The target is a DUF6916 domain-containing protein from Cyanophyceae. Its site is a patch of β-strands and neighboring loops, where nonpolar side chains lie among charged ones.

Target sequence: MVSQRLEIVLEKLSHAQFSECLGEPFQLHLAPELTLTLELIETTLLGRRELGEDEQSIRQEPFSLLFRGPLKMELPQKIYHLEHSQLGRLDMFLVPVARKQDGMRYEAIFT

The starting design is an 80-residue minibinder: GPLNKDEQRVVLAQMKAVIEKMVNGDRSAKTENRLKELVKKFAPNFSPDIKLALRQVSKSPYWFPFMRTVVKGFLYELDQ

Folding the sequences together gives this model.
């Protein structure tokens, strides 16, 4: 009998995958019939000091995402359920970091 | 002694300036130590919410990414 004790290798979304989605909408699900559209406007590598890797070279470089949202509704800092057409469902901790003429700015960290 | 709101804003702005230098390519030990010294010197004098957040972030192996977001978030809150 083949025991399918699959160790689910959770694919961790990368900076490169999000970079391919720059300018694209993410739907934020606030309630069953209430969604808000956020636009991914920036990705930033926050990475390691030097690129000369030591013997512990297997790790993802941390990065941040910057989202733009509508001015009429400021989201408090918390974990939100987002959805993107290609990336699927995502849980992100969003922090409001600025209000600009064209929208609110929210930042998420991936480590 | 305890920092008032304006003093907290000034110190957080100084931290942010150093952090943005690091993001923009200055990952030297001198610049990183400047940030760590600012945090060490002023963290005990922030309001309780900021003090706790700075302390928790400083203990993380991912301290730098979280420090950046925390500093930006609290600066935004203080400007409201």
């Amino acid at each position: 009998m083949v025991s399918q004790r699959l160790e689910i290798v959770l694919e961790k979304l990368s900076h490169a995958q999000f970079s391919e989605c720059l300018g694209e909408p993410f739907q934020l699900h606030l309630a069953p019939e209430l969604t808000l559209t956020l636009e991914l406007i920036e990705t930033t590598l926050l990475g390691r000091r030097e690129l000369g890797e030591d013997e512990q070279s297997i790790r993802q470089e941390p990065f941040s995402l910057l989202f733009r949202g509508p001015l009429k509704m400021e989201l408090p800092q918390k974990i939100y359920h987002l959805e993107h057409s290609q990336l699927g469902r995502l849980d992100m901790f969003l922090v409001p970091v600025a209000r600009k003429q064209d929208g609110m700015r929210y930042e998420a960290i991936f480590t | 002694g305890p920092l008032n709101k304006d003093e907290q804003r000034v110190v957080l702005a100084q931290m942010k300036a150093v952090i943005e230098k690091m993001v923009n390519g200055d990952r030297s030990a001198k610049t990183e130590n400047r940030l760590k010294e600012l945090v060490k010197k002023f963290a005990p004098n922030f309001s309780p919410d900021i003090k706790l957040a700075l302390r928790q972030v400083s203990k993380s192996p991912y301290w730098f990414p979280f420090m950046r977001t925390v500093v930006k978030g609290f600066l935004y809150e203080l400007d409201q």

Every structure and outcome here is computed, and none has been measured.

The starting binder meets the target mainly through helix 4. Its Pro65, Phe66 and Thr69 gather around target Ile109, its Arg68 and Lys72 form salt bridges with target Glu107, and its Tyr76 lies against the target strand around Val97. This design is the first running best.

The Tyr76Glu variant is thought to leave this binder far less able to bind the target. The tyrosine hydrogen-bonds to target Glu74 and rests against Pro96, Val97, Ala98 and Met104, whereas the variant has no reliable placement. Glutamate probably covers this largely nonpolar patch poorly, and it brings a like charge toward target Glu74.

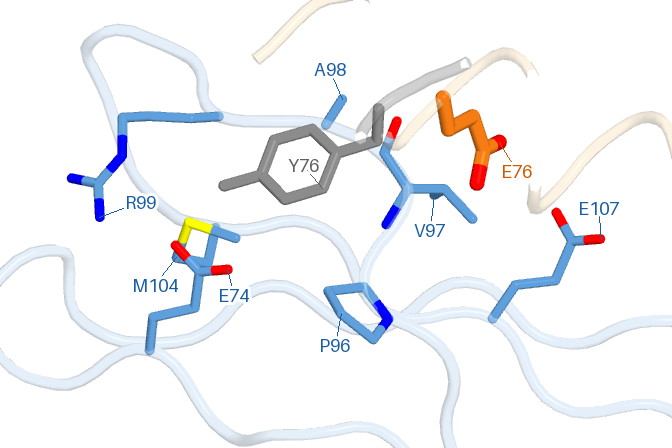
Tyr76Glu is laid onto the earlier pose, with the old side chain gray, the new one orange, and target residues including Glu74, Val97 and Met104 blue. Each close-up shows one of several predicted models, with close polar atoms joined by dashes; the description keeps to bonds found in a majority of the models.

It would seem that Gly73Tyr/Tyr76His leaves predicted affinity lower. Binder Gly73, on helix 4, only grazes target Val95, Pro96 and Val97, and the variant settles into no clear arrangement. A ring at 73 may crowd that strand, or histidine may cover less of the patch beside it, but the two effects cannot be separated.

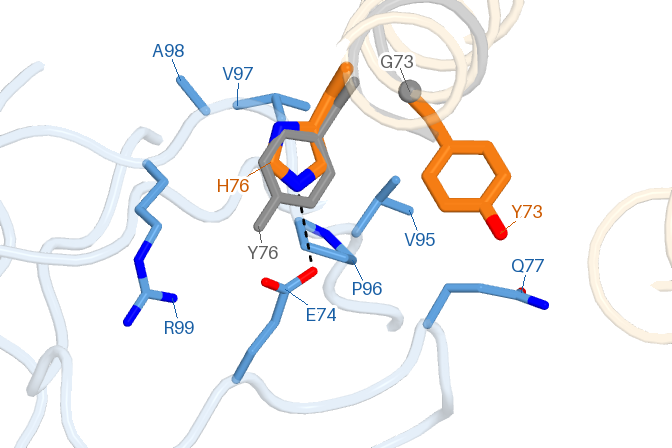
Gly73Tyr/Tyr76His is shown with target Glu74, Gln77 and Val95 through Arg99.

With the running best as the baseline, Ser28Gln keeps predicted affinity about level. Neither side chain at this binder loop position makes a lasting contact with the target, which likely explains the indifference. Ser28 stays.

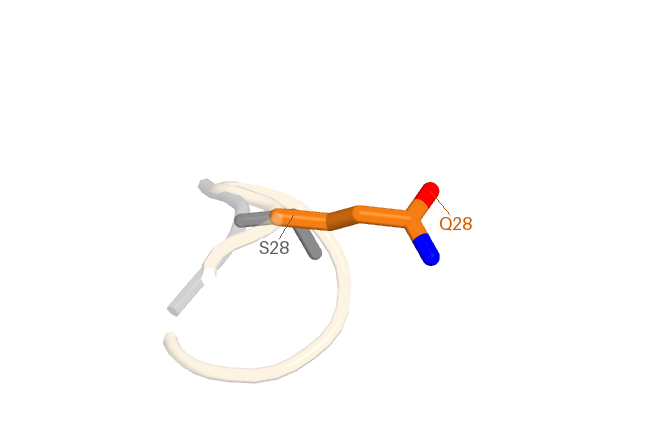
Ser28Gln is shown with no target residue near enough to draw.

For Lys72His, the computed effect on binding is strongly unfavorable. Binder Lys72 lies along target Val97 and pairs with Glu107, while the histidine variant cannot be placed with confidence. Shorter and mostly uncharged, histidine is unlikely to sustain that salt bridge.

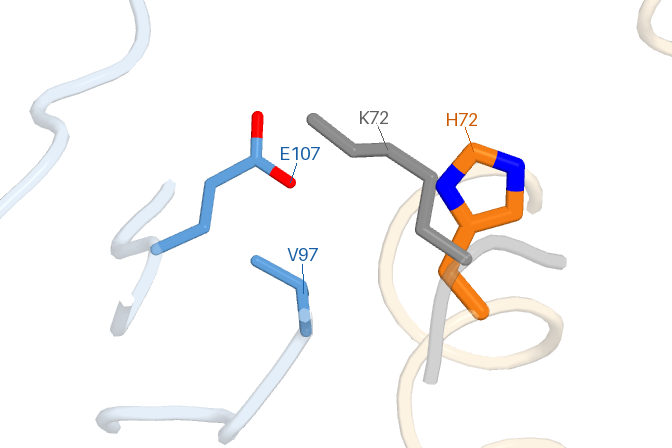
Lys72His appears beside target Val97 and Glu107.

The Phe66Tyr variant is predicted to leave the binder less able to bind. The ring still sits on target Ile109 and Thr111 and gains a hydrogen bond to the Ile109 backbone, but the binder shifts. Its Thr69 now presses on target Glu107, while its Arg68 loses target Leu46 and Ser64, and its Glu32 loses a salt bridge to target Arg49. Accommodating the hydroxyl appears to cost more than the new bond returns.

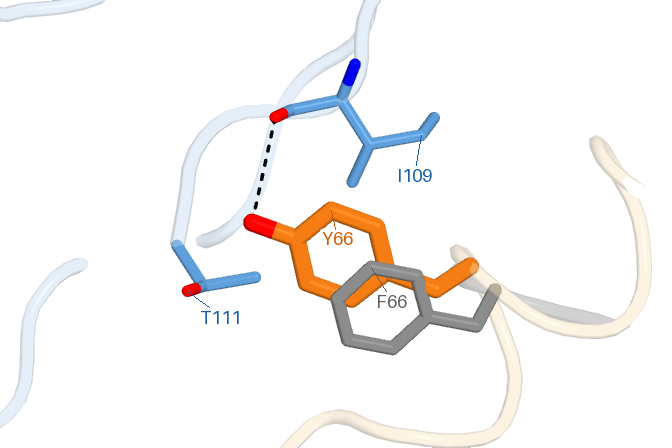
Phe66Tyr is drawn with target Ile109 and Thr111.

Phe66Ile/Lys72Tyr would seem to leave modelled affinity much lower. It removes both the binder ring that lies on target Ile109 and Thr111 and the lysine that pairs with target Glu107, and no dependable complex emerges. Either loss could be responsible, though the result agrees with the earlier removal of the charge at 72.

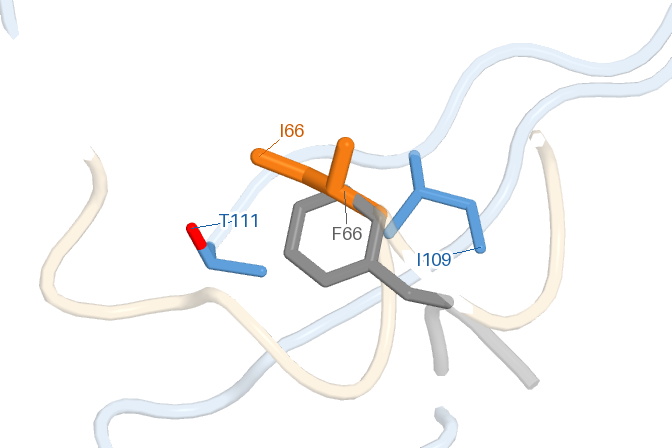
The Phe66Ile change appears with target Ile109 and Thr111.

Against the running best, Val23Ser/Tyr76Phe sharply lowers predicted affinity. Binder Val23, in helix 1, just brushes target Thr44 and Leu46, and a polar serine there might loosen the binder's own packing. Phenylalanine keeps the ring at 76 but has no hydroxyl to offer target Glu74. The variant's placement is uncertain, and this pair cannot show which change does the damage.

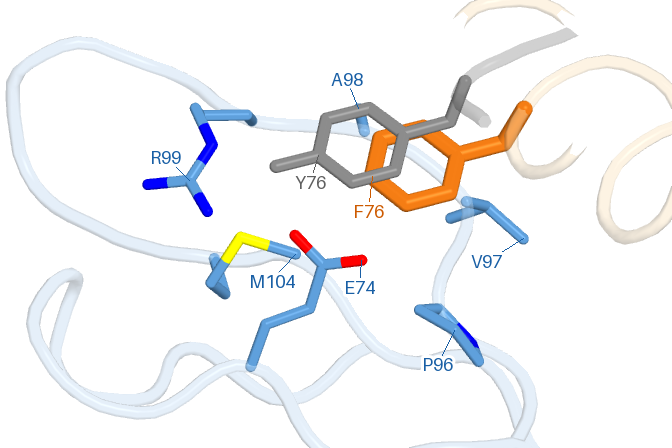
The Tyr76Phe change is shown among target Glu74, Pro96 through Arg99, and Met104.

The predicted effect of Ser28Ala on binding is essentially null. Alanine, like serine, has no steady contact from this binder loop, and it is not carried forward. The salt bridge from binder Glu32 to target Arg49 disappears at no evident cost, suggesting that it contributes little.

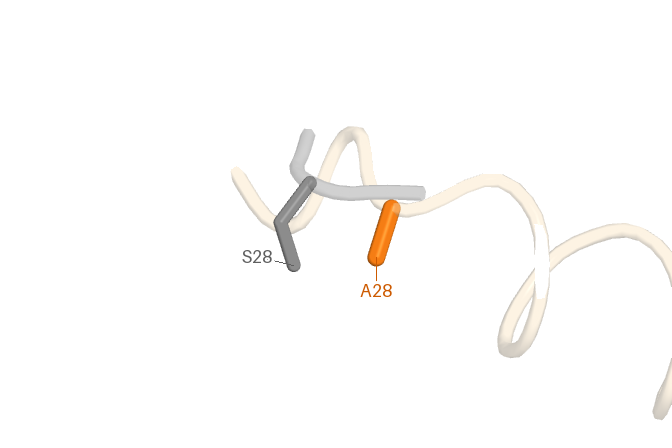
Ser28Ala is shown without target residues, as none lies close by.

The Ser28Trp/Tyr76Lys variant is expected to be far less able to bind the target. It has no well-defined bound position. Since binder position 28 makes no steady contact and has tolerated two changes, suspicion falls on the ring lost from target Pro96, Val97 and Met104, although a bulky tryptophan could have effects of its own.

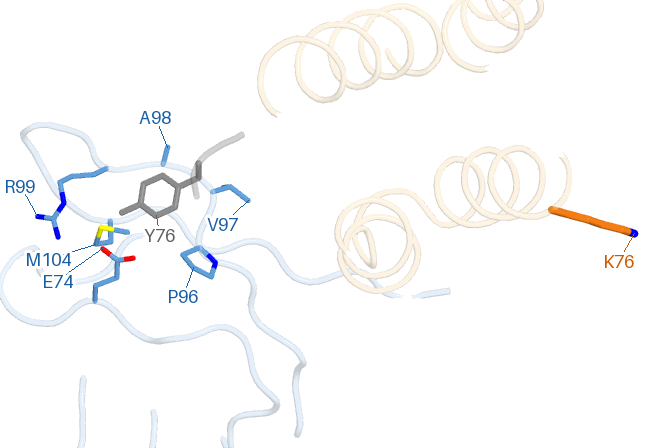
Tyr76Lys is laid onto the earlier pose near target Glu74, Pro96, Val97 and Met104.

It would seem that Gly73Leu leaves computed affinity far lower. Glycine lets the binder's helix pass close to target Val95, Pro96 and Val97, and with leucine no convincing fit is found. Because this change comes alone, it is clearer evidence that the gap has no room for a large side chain.

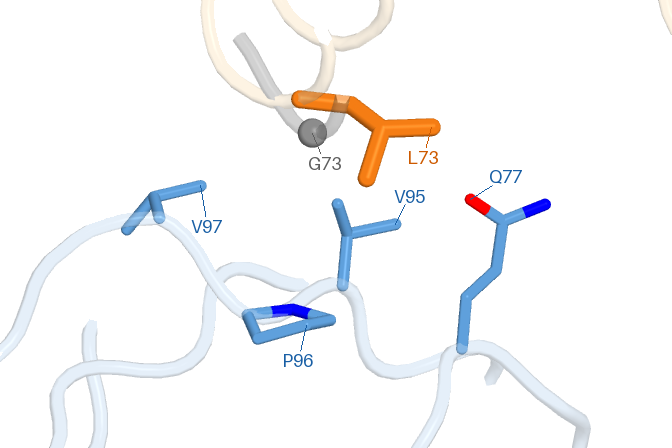
Gly73Leu appears with target Gln77, Val95, Pro96 and Val97.

Relative to the running best, Thr69Tyr greatly lowers predicted affinity. Binder Thr69 nestles against target Val95 and Ile109 and hydrogen-bonds to Glu107, but the variant lacks a trustworthy pose. Tyrosine also has a hydroxyl, yet carries it on a large ring that probably props the two surfaces apart.

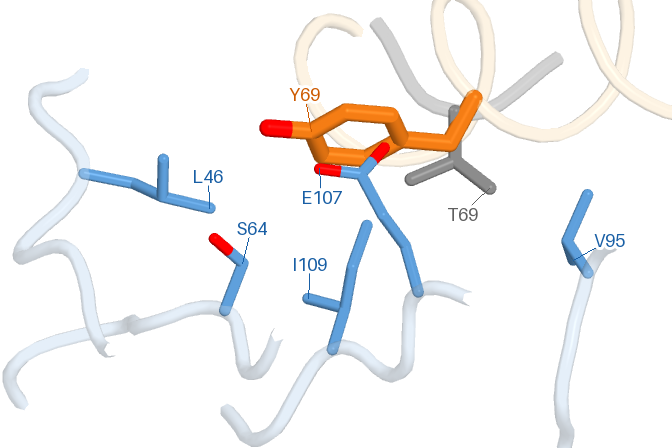
Thr69Tyr is drawn among target Leu46, Ser64, Val95, Glu107 and Ile109.

For Glu32Asn/Tyr62Glu, the modelled effect on binding is strongly unfavorable. In the running best, Glu32 in binder helix 2 pairs with target Arg49, and binder loop residue Tyr62 leans on target Thr111. The new contacts cannot be read reliably. As that salt bridge seemed dispensable earlier, trading a ring for a charge at 62 is the likelier cause, though it is not isolated.

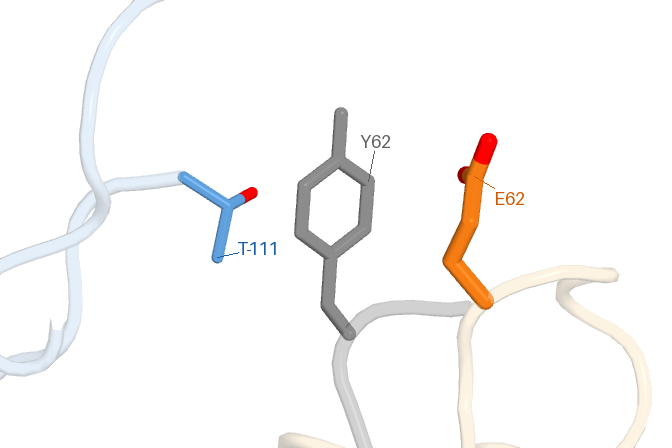
Tyr62Glu is laid onto the earlier pose beside target Thr111.

The Arg27Glu/Tyr76Gly variant is predicted to leave this binder much less able to bind. Binder loop residue Arg27 hydrogen-bonds to the backbone of target Leu46, and glutamate's side chain cannot donate such a bond. Glycine at 76 strips the ring from the patch around target Val97 and may also destabilize the helix. With no settled pose, either change could matter.

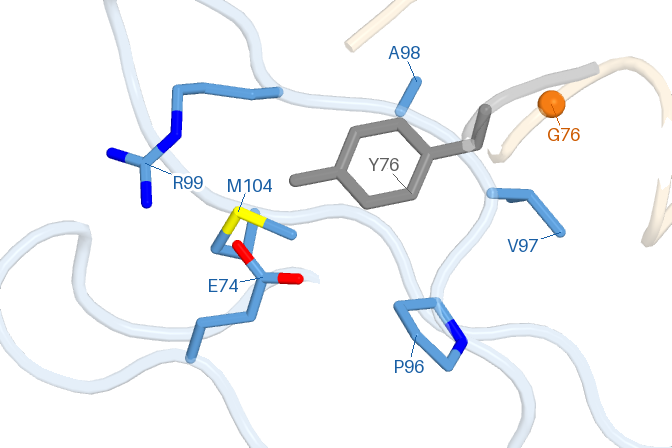
Tyr76Gly is overlaid on the earlier pose with target Glu74, Pro96, Val97 and Met104.

It would seem that Thr69Ser leaves predicted affinity far higher. Serine keeps the hydrogen bond to target Glu107 and the contact with Ile109 but no longer touches Val95. The binder shifts, bringing its helix 3 residue Asp49 against target Lys78 and Ile79, with a hydrogen bond to the Ile79 backbone. Meanwhile binder Pro65 eases away from target Pro62 and Ile109, and binder Glu32 parts from target Arg49. Removing one methyl group plausibly lets the binder settle so that a second helix engages. This variant becomes the running best.

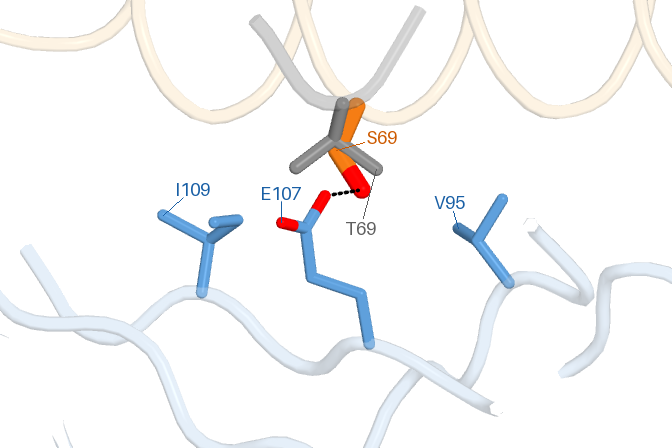
Thr69Ser is shown with target Val95, Glu107 and Ile109.

With that design as the baseline, Asp49Ile/Tyr62Leu steeply lowers predicted affinity. Binder Ile49 touches target Ile79 and Phe93 but gives up the backbone hydrogen bond and the contact with Lys78. Binder position 62 moves from target Leu51 to Val9, Pro62 and Thr111. Elsewhere, binder Pro61 reaches target Glu53 and binder Ser69 loses target Ile109. The new nonpolar contacts may not repay the loss of a polar anchor, though neither change is tested alone.

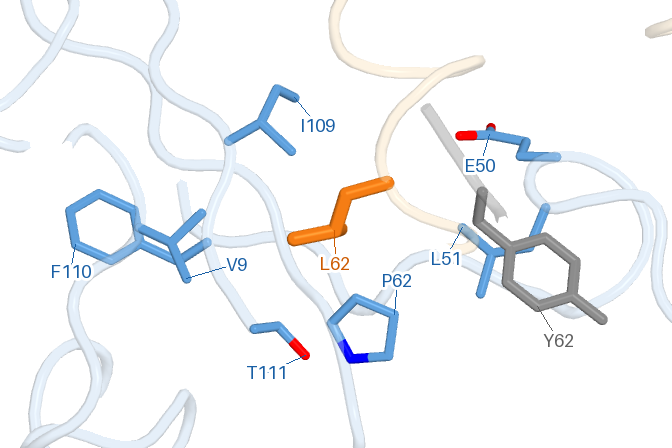
The Tyr62Leu change appears with target residues including Val9, Leu51, Pro62 and Thr111.

The computed effect of Pro65Leu/Tyr76Phe on binding is favorable. Binder Pro65 only skims target Leu46 and Ile109, whereas leucine sits against Leu46 and Pro62. Binder Phe76 loses the hydrogen bond to target Glu74 but keeps the ring's packing, which in this pose includes Arg99. Binder Ile50 also gains target Gln77, while binder Tyr62 leaves target Leu51. Better nonpolar filling at 65 is a plausible reason, but the gain belongs to the pair, and both changes are carried forward. The hydroxyl at 76 appears dispensable here, so the Val23Ser/Tyr76Phe result may reflect the serine or the earlier pose.

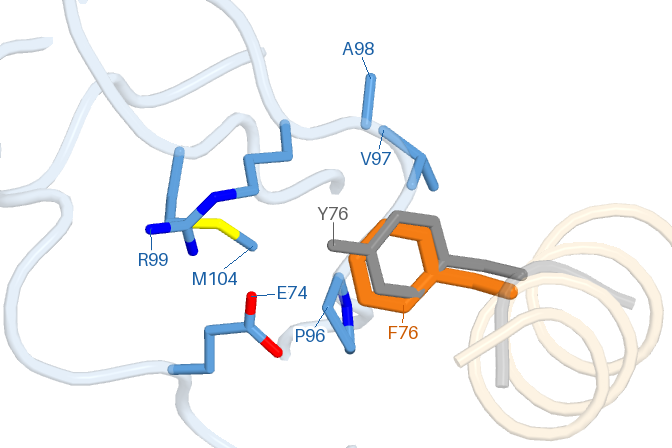
The Tyr76Phe change is drawn with target Glu74, Pro96 through Arg99, and Met104.

The Lys72Arg variant is expected to be about as able to bind as the running best. Arginine reproduces lysine's contact with target Val97 and its salt bridge to Glu107, suggesting that length and positive charge are what count. Lys72 stays.

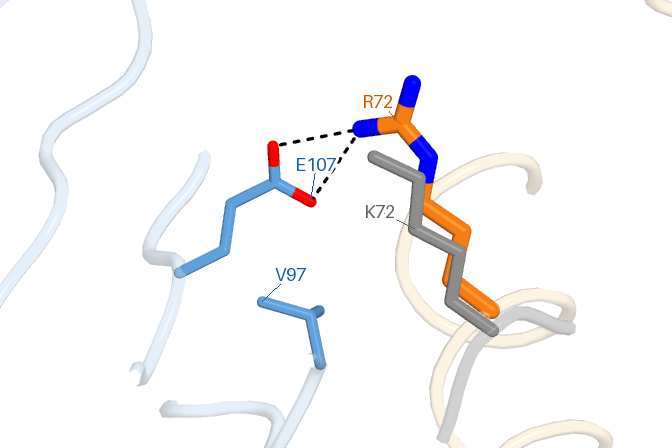
Lys72Arg appears beside target Val97 and Glu107.

The best design overall carries Pro65Leu/Thr69Ser/Tyr76Phe and is predicted to bind far better than the start, with a confidently modelled interface. Its sequence is: GPLNKDEQRVVLAQMKAVIEKMVNGDRSAKTENRLKELVKKFAPNFSPDIKLALRQVSKSPYWFLFMRSVVKGFLFELDQ

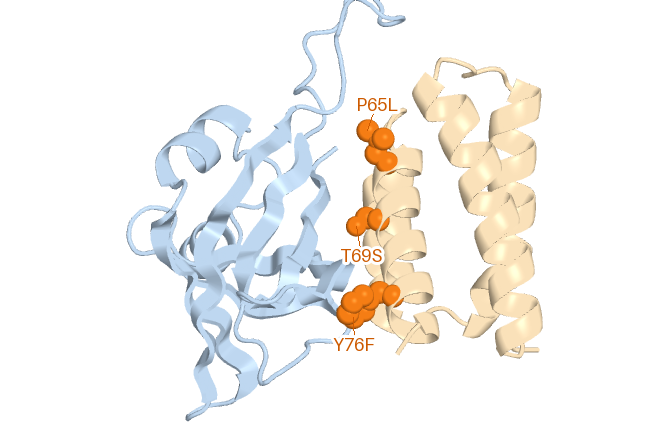
The whole final complex is shown with the target pale blue, the binder pale orange, and side chains that differ from the start as orange spheres.

The predictions favor a binder whose helix 4 lies close along the target's strands. That helix wants an aromatic ring at 76 over target Pro96, Val97 and Met104, a lysine or arginine at 72 for target Glu107, a small serine at 69 bonding to the same glutamate, and glycine at 73. Phenylalanine is preferred to tyrosine at 66, beside target Ile109 and, in the final pose, Phe93. On the weaker evidence of paired changes, the predictions also favor leucine at 65 against target Leu46 and Pro62, aspartate at 49 against the target's Ile79 backbone, and tyrosine at 62 near target Thr111. Binder position 28 offers little. The changes to avoid are bulk at 69 or 73, loss of the positive charge at 72, and a charged or missing side chain at 76.